Designing a nanobody against a MarR family regulator

The target is a DNA-binding MarR family transcriptional regulator from Actinomycetes.

Target sequence: MPKQTREQRLLELVSAFTELGPAWVRWVHACLPAQTVSYPRLRLLSGLKCHEGGMTMKQLATALEVTPRRVTALVDALEEDGLVERFAHPGDGRSTVVVISKRGLAQHREAWTQHQDEVAVAFGDLSNADQEQLLAITYRLTDAFRARLEAKATVTNPEPAPESTIIRRNRRLRTAPPGIGA

Starting nanobody, numbered sequentially along the chain: QVQLVESGGGSVQAGGSLRLSCAASGYDVSNYNLGWFRQAPGKEREGVAALNLSGFSPYYADSVKGRFTVSLDNAKNTVYLQMNSLKPEDTALYYCAAQPKSRPGLLEPETYEYWGQGTQVTVSA

The predicted pose of the binder on its target:
Amino acid sequence: MPKQTREQRLLELVSAFTELGPAWVRWVHACLPAQTVSYPRLRLLSGLKCHEGGMTMKQLATALEVTPRRVTALVDALEEDGLVERFAHPGDGRSTVVVISKRGLAQHREAWTQHQDEVAVAFGDLSNADQEQLLAITYRLTDAFRARLEAKATVTNPEPAPESTIIRRNRRLRTAPPGIGA
Amino acid sequence: QVQLVESGGGSVQAGGSLRLSCAASGYDVSNYNLGWFRQAPGKEREGVAALNLSGFSPYYADSVKGRFTVSLDNAKNTVYLQMNSLKPEDTALYYCAAQPKSRPGLLEPETYEYWGQGTQVTVSA
């Protein structure tokens, strides 16, 4: 049989990833226990658990690879449920530091490991060799996408407004305790 | 000129806790995967815990899962290993190590480029 051209293969990869994305999201969500926060919120808690001293909203947006508006929505929901707390950054009063609460730690502990174990079951259908290849390829693609996205953002935003100008998001926040703030 | 310096080792009775620190200099820890390794006398160095910040995914060896926790403090450029419910089998020289991001084998010593000098942990029965 004639082989695909390189061009045909590249376009087929685009199509395959377009189908894989929603399937992955559905699988991840299907593995959540009932009464668990949404996966994006759980993932945000997981990141906070790994970062002593908390994370700024900017650090969260970067780490989660989502917009600042999306981070704000996630943090608002978690704060409303008592799972995180906000503090003014000790060195920059315009910045907000987010810290996981005791209730947030407990909820993360109840859900995270079991969820990750269940999600991982789907990879068990692959051979060990395929799992190793997939892991390497996935890391390489992730880095390539991040680099290309960073390059596009630099080109499309040549004149950023001064970010030191705070217009309205300086809510009355408690001062961060000692050791809180990154 | 990446440097890693461990601290916090010591002696403790079984069931006790210790917290190891790994201070990094010469680079930003957010650009590397960070791992804790240990080597008991006469044994091969083995992975204990690693932190892949890109995926918010800590990884643990089965022998320490549920007892050890790895974490990062960005402001101090420091990685921690909290060790609870310590057992005599945990006695070893513990090392902090770093590998470039996007490298598999987070618990495999062969994939790590930078190493600390080690800190001794001794757990008595």
């Amino acid at each position: 049989m004639p082989k695909q051209t390189r061009e045909q293969r590249l376009l087929e990869l685009v199509s395959a990833f377009t189908e894989l994305g929603p399937a992955w999201v559905r699988w991840v969500h299907a593995c959540l226990p009932a009464q668990t926060v949404s996966y994006p919120r759980l993932r945000l808690l997981s990141g906070l658990k790994c970062h002593e001293g908390g994370m700024t909203m900017k650090q969260l947006a970067t780490a989660l690879e989502v917009t600042p508006r999306r981070v704000t929505a996630l943090v608002d929901a978690l704060e409303e449920d008592g799972l995180v707390e906000r503090f003014a950054h000790p060195g920059d009063g315009r910045s907000t530091v987010v810290v996981i609460s005791k209730r947030g730690l407990a909820q993360h502990r109840e859900a995270w490991t079991q969820h990750q174990d269940e999600v991982a079951v789907a990879f068990g259908d692959l051979s060990n060799a395929d799992q190793e290849q997939l892991l390497a390829i996935t890391y390489r693609l992730t880095d390539a996408f991040r680099a290309r996205l960073e390059a596009k953002a630099t080109v499309t935003n040549p004149e950023p407004a001064p970010e030191s100008t705070i217009i309205r998001r300086n809510r009355r926040l408690r001062t961060a305790p000692p050791g809180i703030g990154a | 000129q990446v440097q890693l310096v461990e601290s916090g080792g010591g002696s403790v009775q079984a069931g006790g806790s210790l917290r190891l620190s790994c201070a990094a200099s010469g680079y930003d820890v957010s650009n590397y995967n960070l791992g804790w390794f240990r080597q008991a006398p006469g044994k091969e160095r083995e992975g204990v815990a690693a932190l892949n910040l890109s995926g918010f995914s800590p990884y643990y060896a089965d022998s320490v899962k549920g007892r050890f926790t790895v974490s990062l403090d960005n402001a101090k450029n420091t990685v921690y290993l909290q060790m609870n419910s310590l057992k005599p089998e945990d006695t070893a020289l513990y090392y902090c190590a770093a590998q470039p991001k996007s490298r598999p084998g987070l618990l495999e010593p062969e994939t790590y480029e930078y190493w600390g000098q080690g800190t001794q942990v001794t757990v008595s029965a």

All structures and outcomes here are computed predictions, and binding has not been measured.

The first trial combines S30→D, S54→G, G55→S and S57→I, and the design ranks far higher than the start. Binder D30 gains a hydrogen bond to target H51, and I57 rests against target Q116, where neither serine had a steady partner. Position 54 trades a hydrogen bond to target R146 for a backbone bond to target R43, while S55 grazes target W112. The credit cannot be divided, and all four changes enter the baseline, the best design so far.

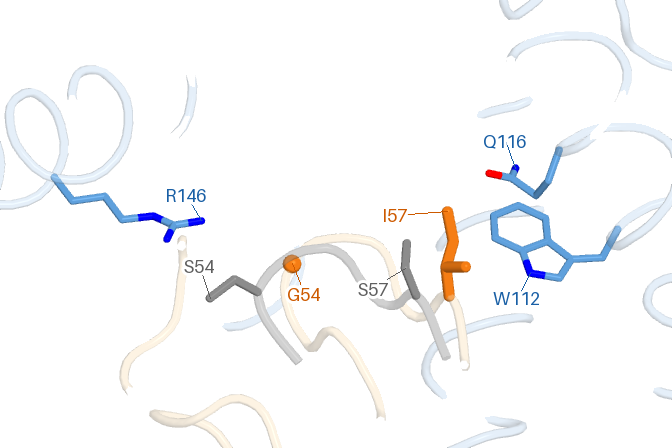
S54→G and S57→I are shown with target W112, Q116 and R146, with old side chains in gray, new ones in orange and target residues in blue. Each close-up shows one of several predicted models, with close polar atoms joined by dashes; a bond that most other predictions lack is treated as absent in the text.

Trial 2 makes L51→Y, I57→Q, K101→Y and P104→L, giving a far poorer predicted binder. The pose shifts: binder Y51 reaches target H51 as well as C50, position 57 leaves target Q116 to hydrogen-bond with W112, and position 104 exchanges target L135 for A136. Binder Y101 only brushes target D143. New contacts apparently need not compensate for a disturbed arrangement, and the baseline stays.

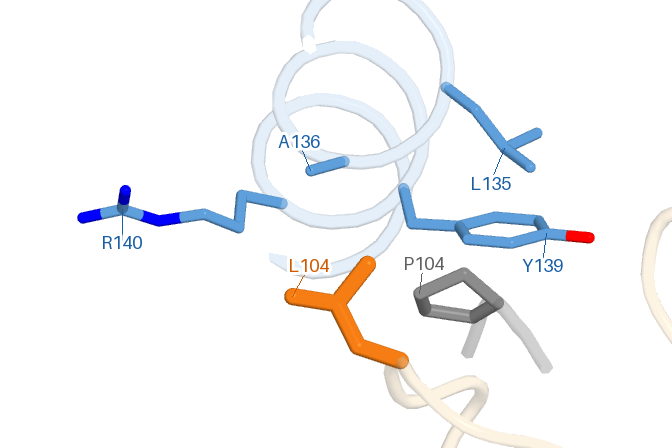
P104→L is shown with target L135, A136, Y139 and R140.

Trial 3 tests K101→L, which leaves the ranking about the same. The lysine sits near target R146, another positive charge, whereas leucine lightly touches target D143. Removing the apparent repulsion brings no clear gain, which suggests that it costs little. K101 remains.

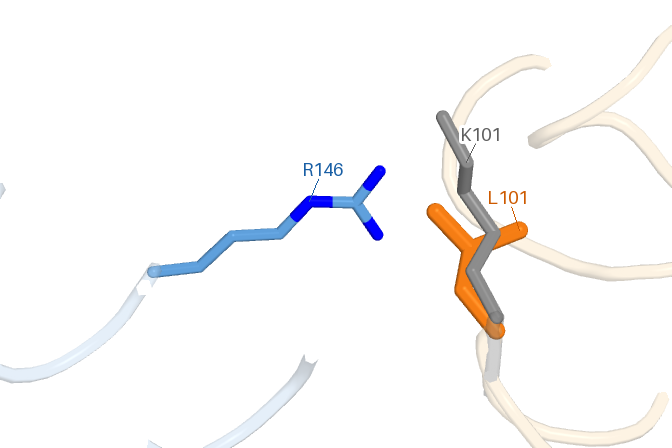
K101→L is shown with target R146.

In trial 4, G54→F, F56→M, S102→E and P104→I together are predicted to be severely damaging. In the baseline, binder G54 bonds to target R43, F56 lies against target S46, G47 and H51, and S102 and P104 meet target Y139. The variant cannot be placed reliably, so its contacts cannot identify a culprit, and it is dropped.

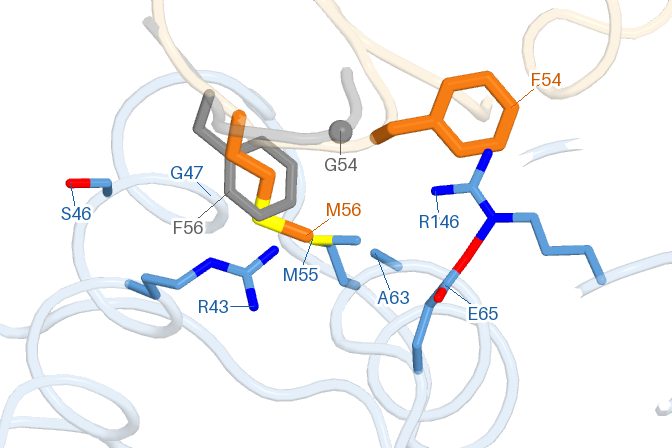
F56→M and G54→F are shown with target residues including R43, S46, G47 and A63.

Trial 5 pairs N52→R with L106→A and ranks lower. In CDR2, arginine lies against target Y139, which asparagine only grazed; position 106 in CDR3 has no steady contact before or after. Binder D30 loses its bond to target H51, and binder L72 its packing against target C50. Neither change is kept.

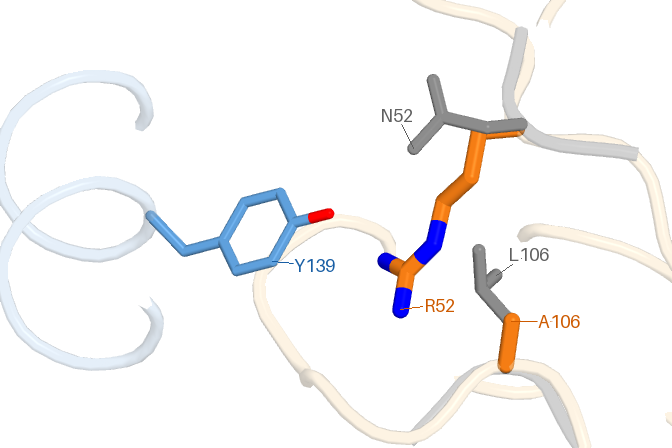
N52→R and L106→A are shown with target Y139.

Trial 6 makes N52→R alone, and it ranks far lower than the baseline. Arginine both touches and hydrogen-bonds to target Y139, but the same D30 and L72 contacts disappear. The long, charged side chain may win local contact at the expense of the wider fit, and N52 stays. The contacts do not explain the milder loss alongside L106→A.

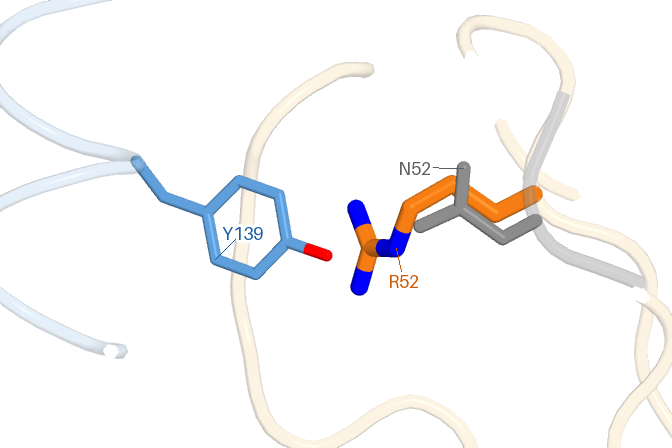
N52→R is shown with target Y139.

Trial 7, with S102→F and P104→I in CDR3, yields a poorer predicted binder. Phenylalanine spreads over target Y139, T142, D143 and R146, but cannot reproduce the serine hydroxyl's hydrogen bonds to D143 and R146. Isoleucine adds target A136 to proline's partners, L135 and Y139. Either change could be responsible, and both are discarded.

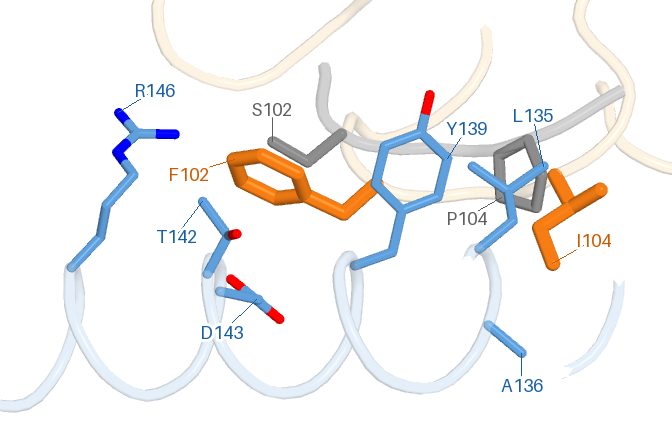
S102→F and P104→I are shown with target L135, A136, Y139, T142, D143 and R146.

Trial 8 introduces S55→W and S102→D, and the design ranks far lower. In a shifted pose, tryptophan settles against target Y39 and R43, while binder I57 leaves target Q116. Aspartate loses serine's hydrogen bonds and merely skims target T142. Bulk at 55 or a negative charge near target D143 could drive the movement. The baseline is unchanged.

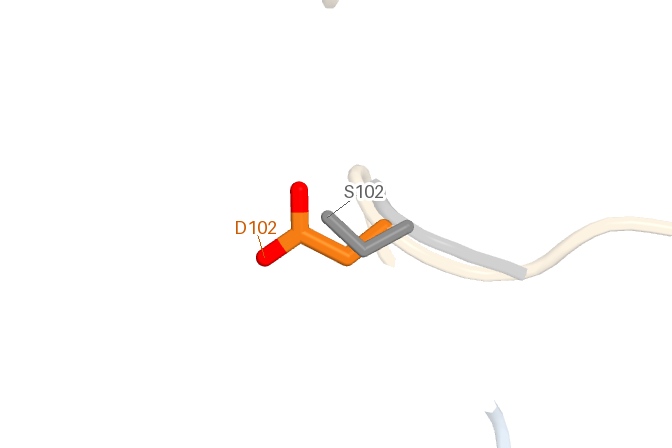
S102→D is shown with the old binder laid onto the new pose.

In trial 9, L51→I is predicted to be damaging. Both isomers touch target C50 from CDR2, but the binder loses contacts from D30 to target H51, L72 to target C50 and A75 to target A182. Isoleucine branches closer to the backbone, which may alter how the loop sits. Leucine is retained.

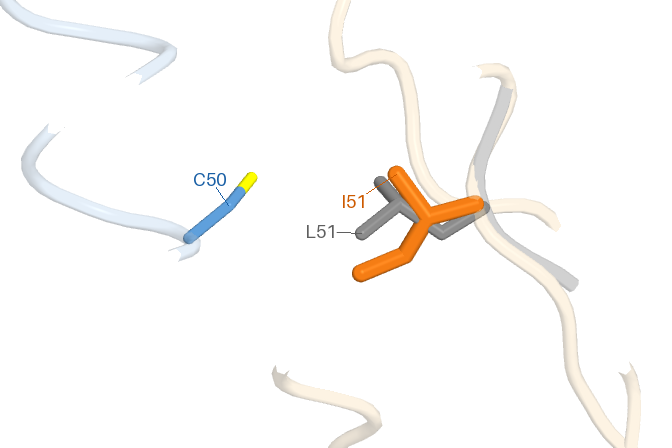
L51→I is shown with target C50.

Trial 10 makes E108→K, which is predicted to be tolerated, with no clear gain. Neither side chain at this CDR3 position steadily contacts the target, probably explaining why even a charge reversal matters so little. The baseline keeps E108.

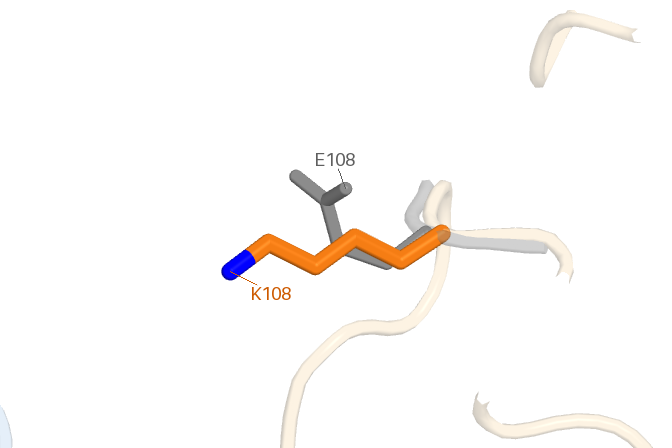
E108→K is shown in close-up on the binder.

Trial 11 combines F56→L, I57→Y, S102→Y and R103→P, producing a much poorer predicted binder. These changes replace CDR2 residues that meet target S46, G47, H51 and Q116, along with CDR3 residues beside target Y139. No dependable arrangement of the complex emerges, so the loss cannot be traced to any one change, and none is kept.

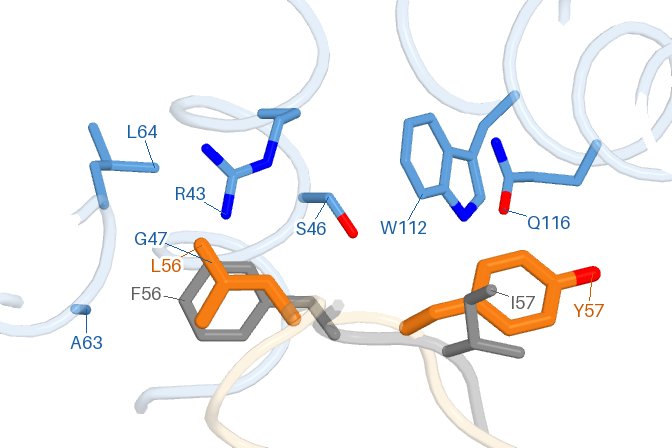
F56→L and I57→Y are shown with target residues including S46, G47, W112 and Q116.

With N31→S, trial 12 ranks about level with the baseline. This CDR1 position has no steady target partner in either form. A hydrogen bond appears between binder N52 and target Y139 without evident benefit, and N31 stays.

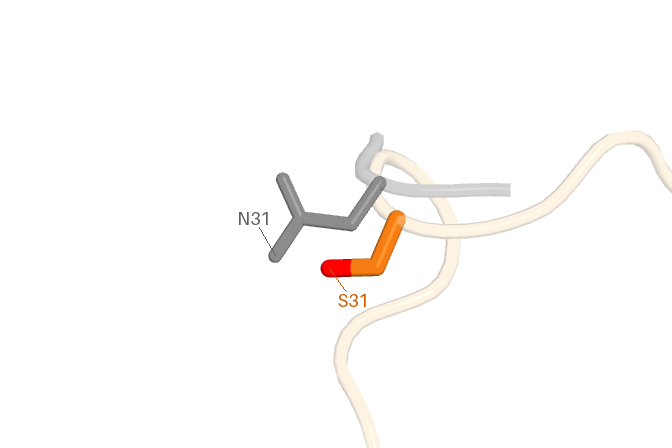
N31→S is shown in close-up on the binder.

Trial 13 tests D28→T, and the ranking is essentially unchanged. Neither residue holds a target contact. Nearby, binder D30 loses its bond to target H51, suggesting that this bond alone is dispensable. The change is not carried forward.

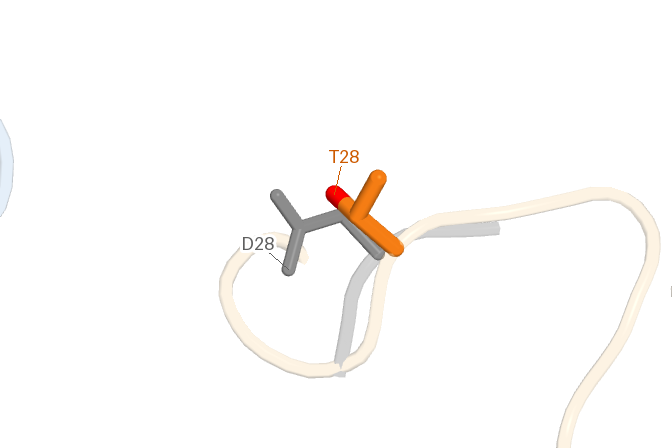
D28→T is shown in close-up on the binder.

Trial 14 makes I57→S and ranks far lower. Serine only brushes target W112 and Q116, where isoleucine sat against Q116, and binder D30 and L72 lose contacts too. A branched hydrocarbon can cover the nonpolar stem of a glutamine, which may steady CDR2. This reversal isolates one change from the first trial and shows that I57, which is retained, matters greatly to the prediction.

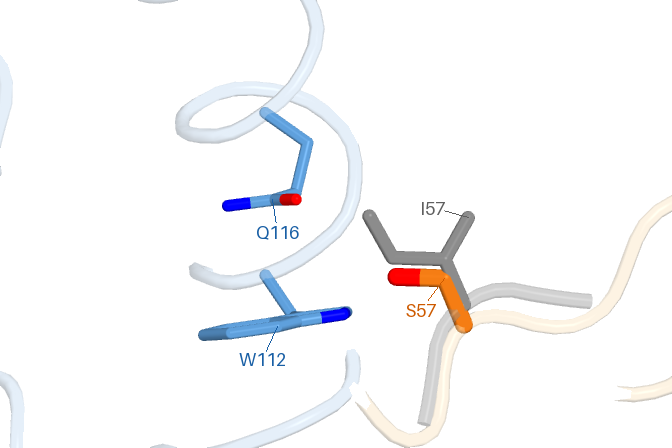
I57→S is shown with target W112 and Q116.

In trial 15, P104→I alone is predicted to be damaging. Isoleucine keeps target L135 and Y139 and adds A136, yet binder D30 and L72 again lose contacts. Proline's ring may supply a backbone shape that extra hydrophobic surface cannot replace, and it stays. This change could also account for the loss in trial 7, leaving the effect of S102→F uncertain.

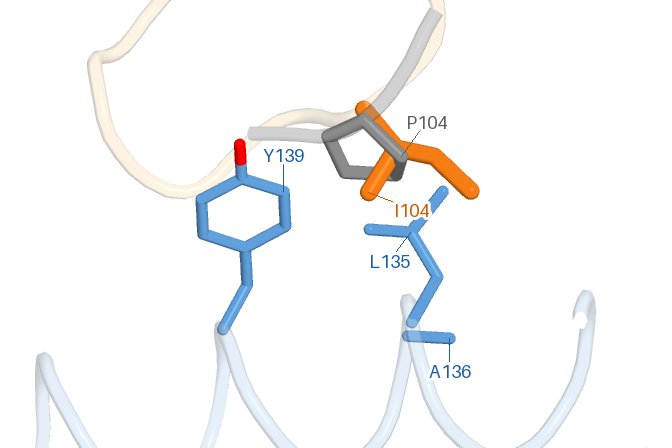
P104→I is shown with target L135, A136 and Y139.

Trial 16 pairs P58→T with Q99→M and gives a better predicted binder. Threonine lightly touches target C50, where proline had no steady contact, and position 99 has no steady partner in either form. Binder F56 gains a backbone hydrogen bond to target S46, and binder N52 bonds to target Y139, although that bond also appears in trials without a gain. Subtle reshaping of the loops is plausible. Both changes join the baseline, their contributions unresolved.

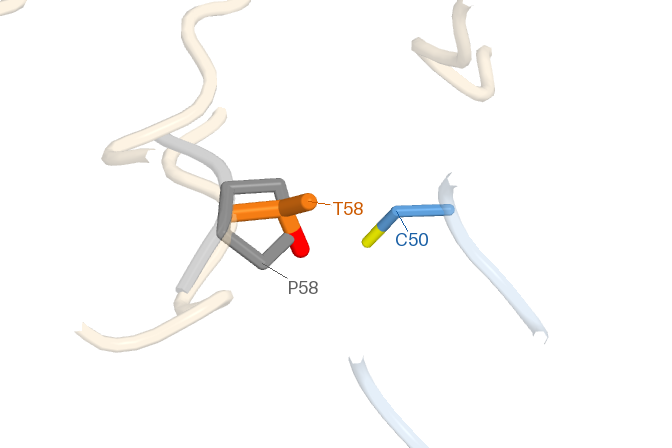
P58→T is shown with target C50.

Trial 17 introduces L34→H, which ranks higher than the updated baseline. Neither residue at this CDR1 position steadily touches the target, so the effect is presumably indirect. Binder N74 now meets target H51, while the F56 bond to target S46 and the L72 packing against target C50 disappear. This exchange does not clearly explain the gain. H34 is carried forward.

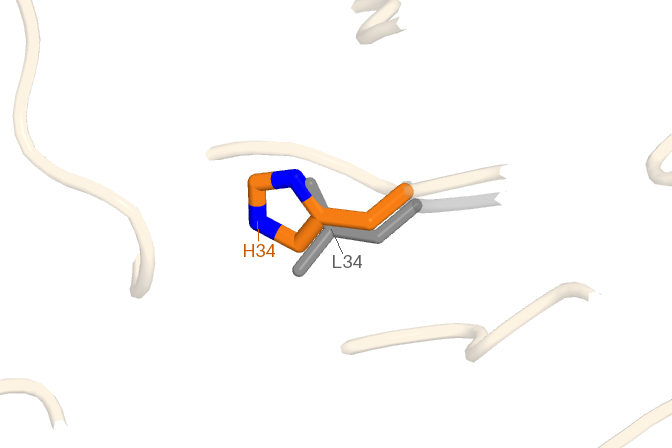
L34→H is shown in close-up on the binder.

In trial 18, D30→E is predicted to be tolerated, ranking about the same. The longer acid keeps the hydrogen bond to target H51 and also lies against it, but binder N74 loses its contacts with target H51 and Q59. The gain and losses may cancel, and D30 remains.

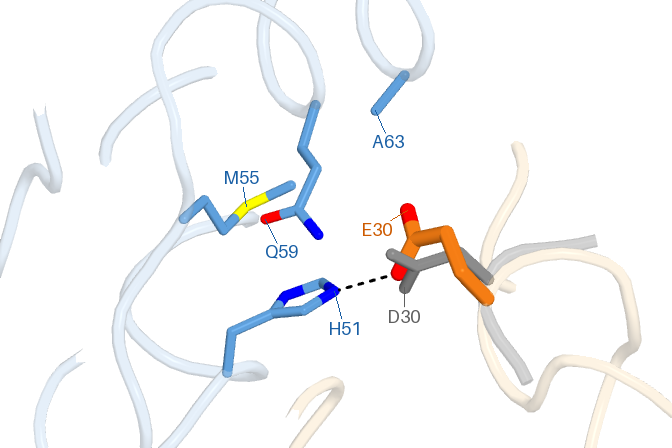
D30→E is shown with target H51, M55, Q59 and A63.

The best design overall comes from trial 17 and carries S30→D, L34→H, S54→G, G55→S, S57→I, P58→T and Q99→M. It ranks far higher than the start, and its interface is predicted with confidence.

Final sequence: QVQLVESGGGSVQAGGSLRLSCAASGYDVDNYNHGWFRQAPGKEREGVAALNLGSFITYYADSVKGRFTVSLDNAKNTVYLQMNSLKPEDTALYYCAAMPKSRPGLLEPETYEYWGQGTQVTVSA

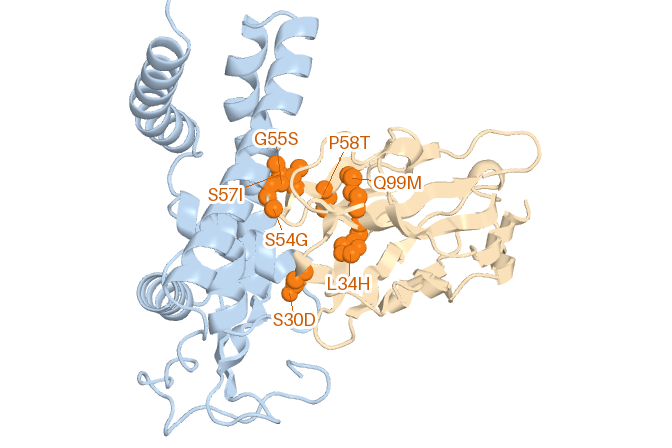
The final complex is shown with the target in pale blue, the binder in pale orange and side chains that differ from the start as orange spheres.

The predictions favor a binder whose CDR2 offers well-fitted hydrophobic side chains: I57 against target Q116, L51 against target C50 and, though never tested alone, F56 against target S46, G47 and A63. Small residues supply hydrogen bonds, from binder N52 to target Y139 and from the G54 backbone to target R43. In CDR3, the favored design has proline at 104 against target L135 and Y139, a small hydroxyl at 102 bonding to target R146, and a positive R103 paired with target D143.

The framework also carries the modelled interface, although these positions were never varied: binder R19, S71 and Y80 gather around target E52, the L72 backbone pairs with target C50 and E52, and N74 meets target H51 and Q59. Binder H34 and the T58 and M99 pair are favored despite little direct contact.

The predictions argue against serine at binder position 57, arginine at 52, and isoleucine at 51 or 104. Every trial that alters contact residues in CDR2 and CDR3 together also ranks far lower. Against this target, they favor side chains that preserve the fit of the whole interface over those that merely touch more of it.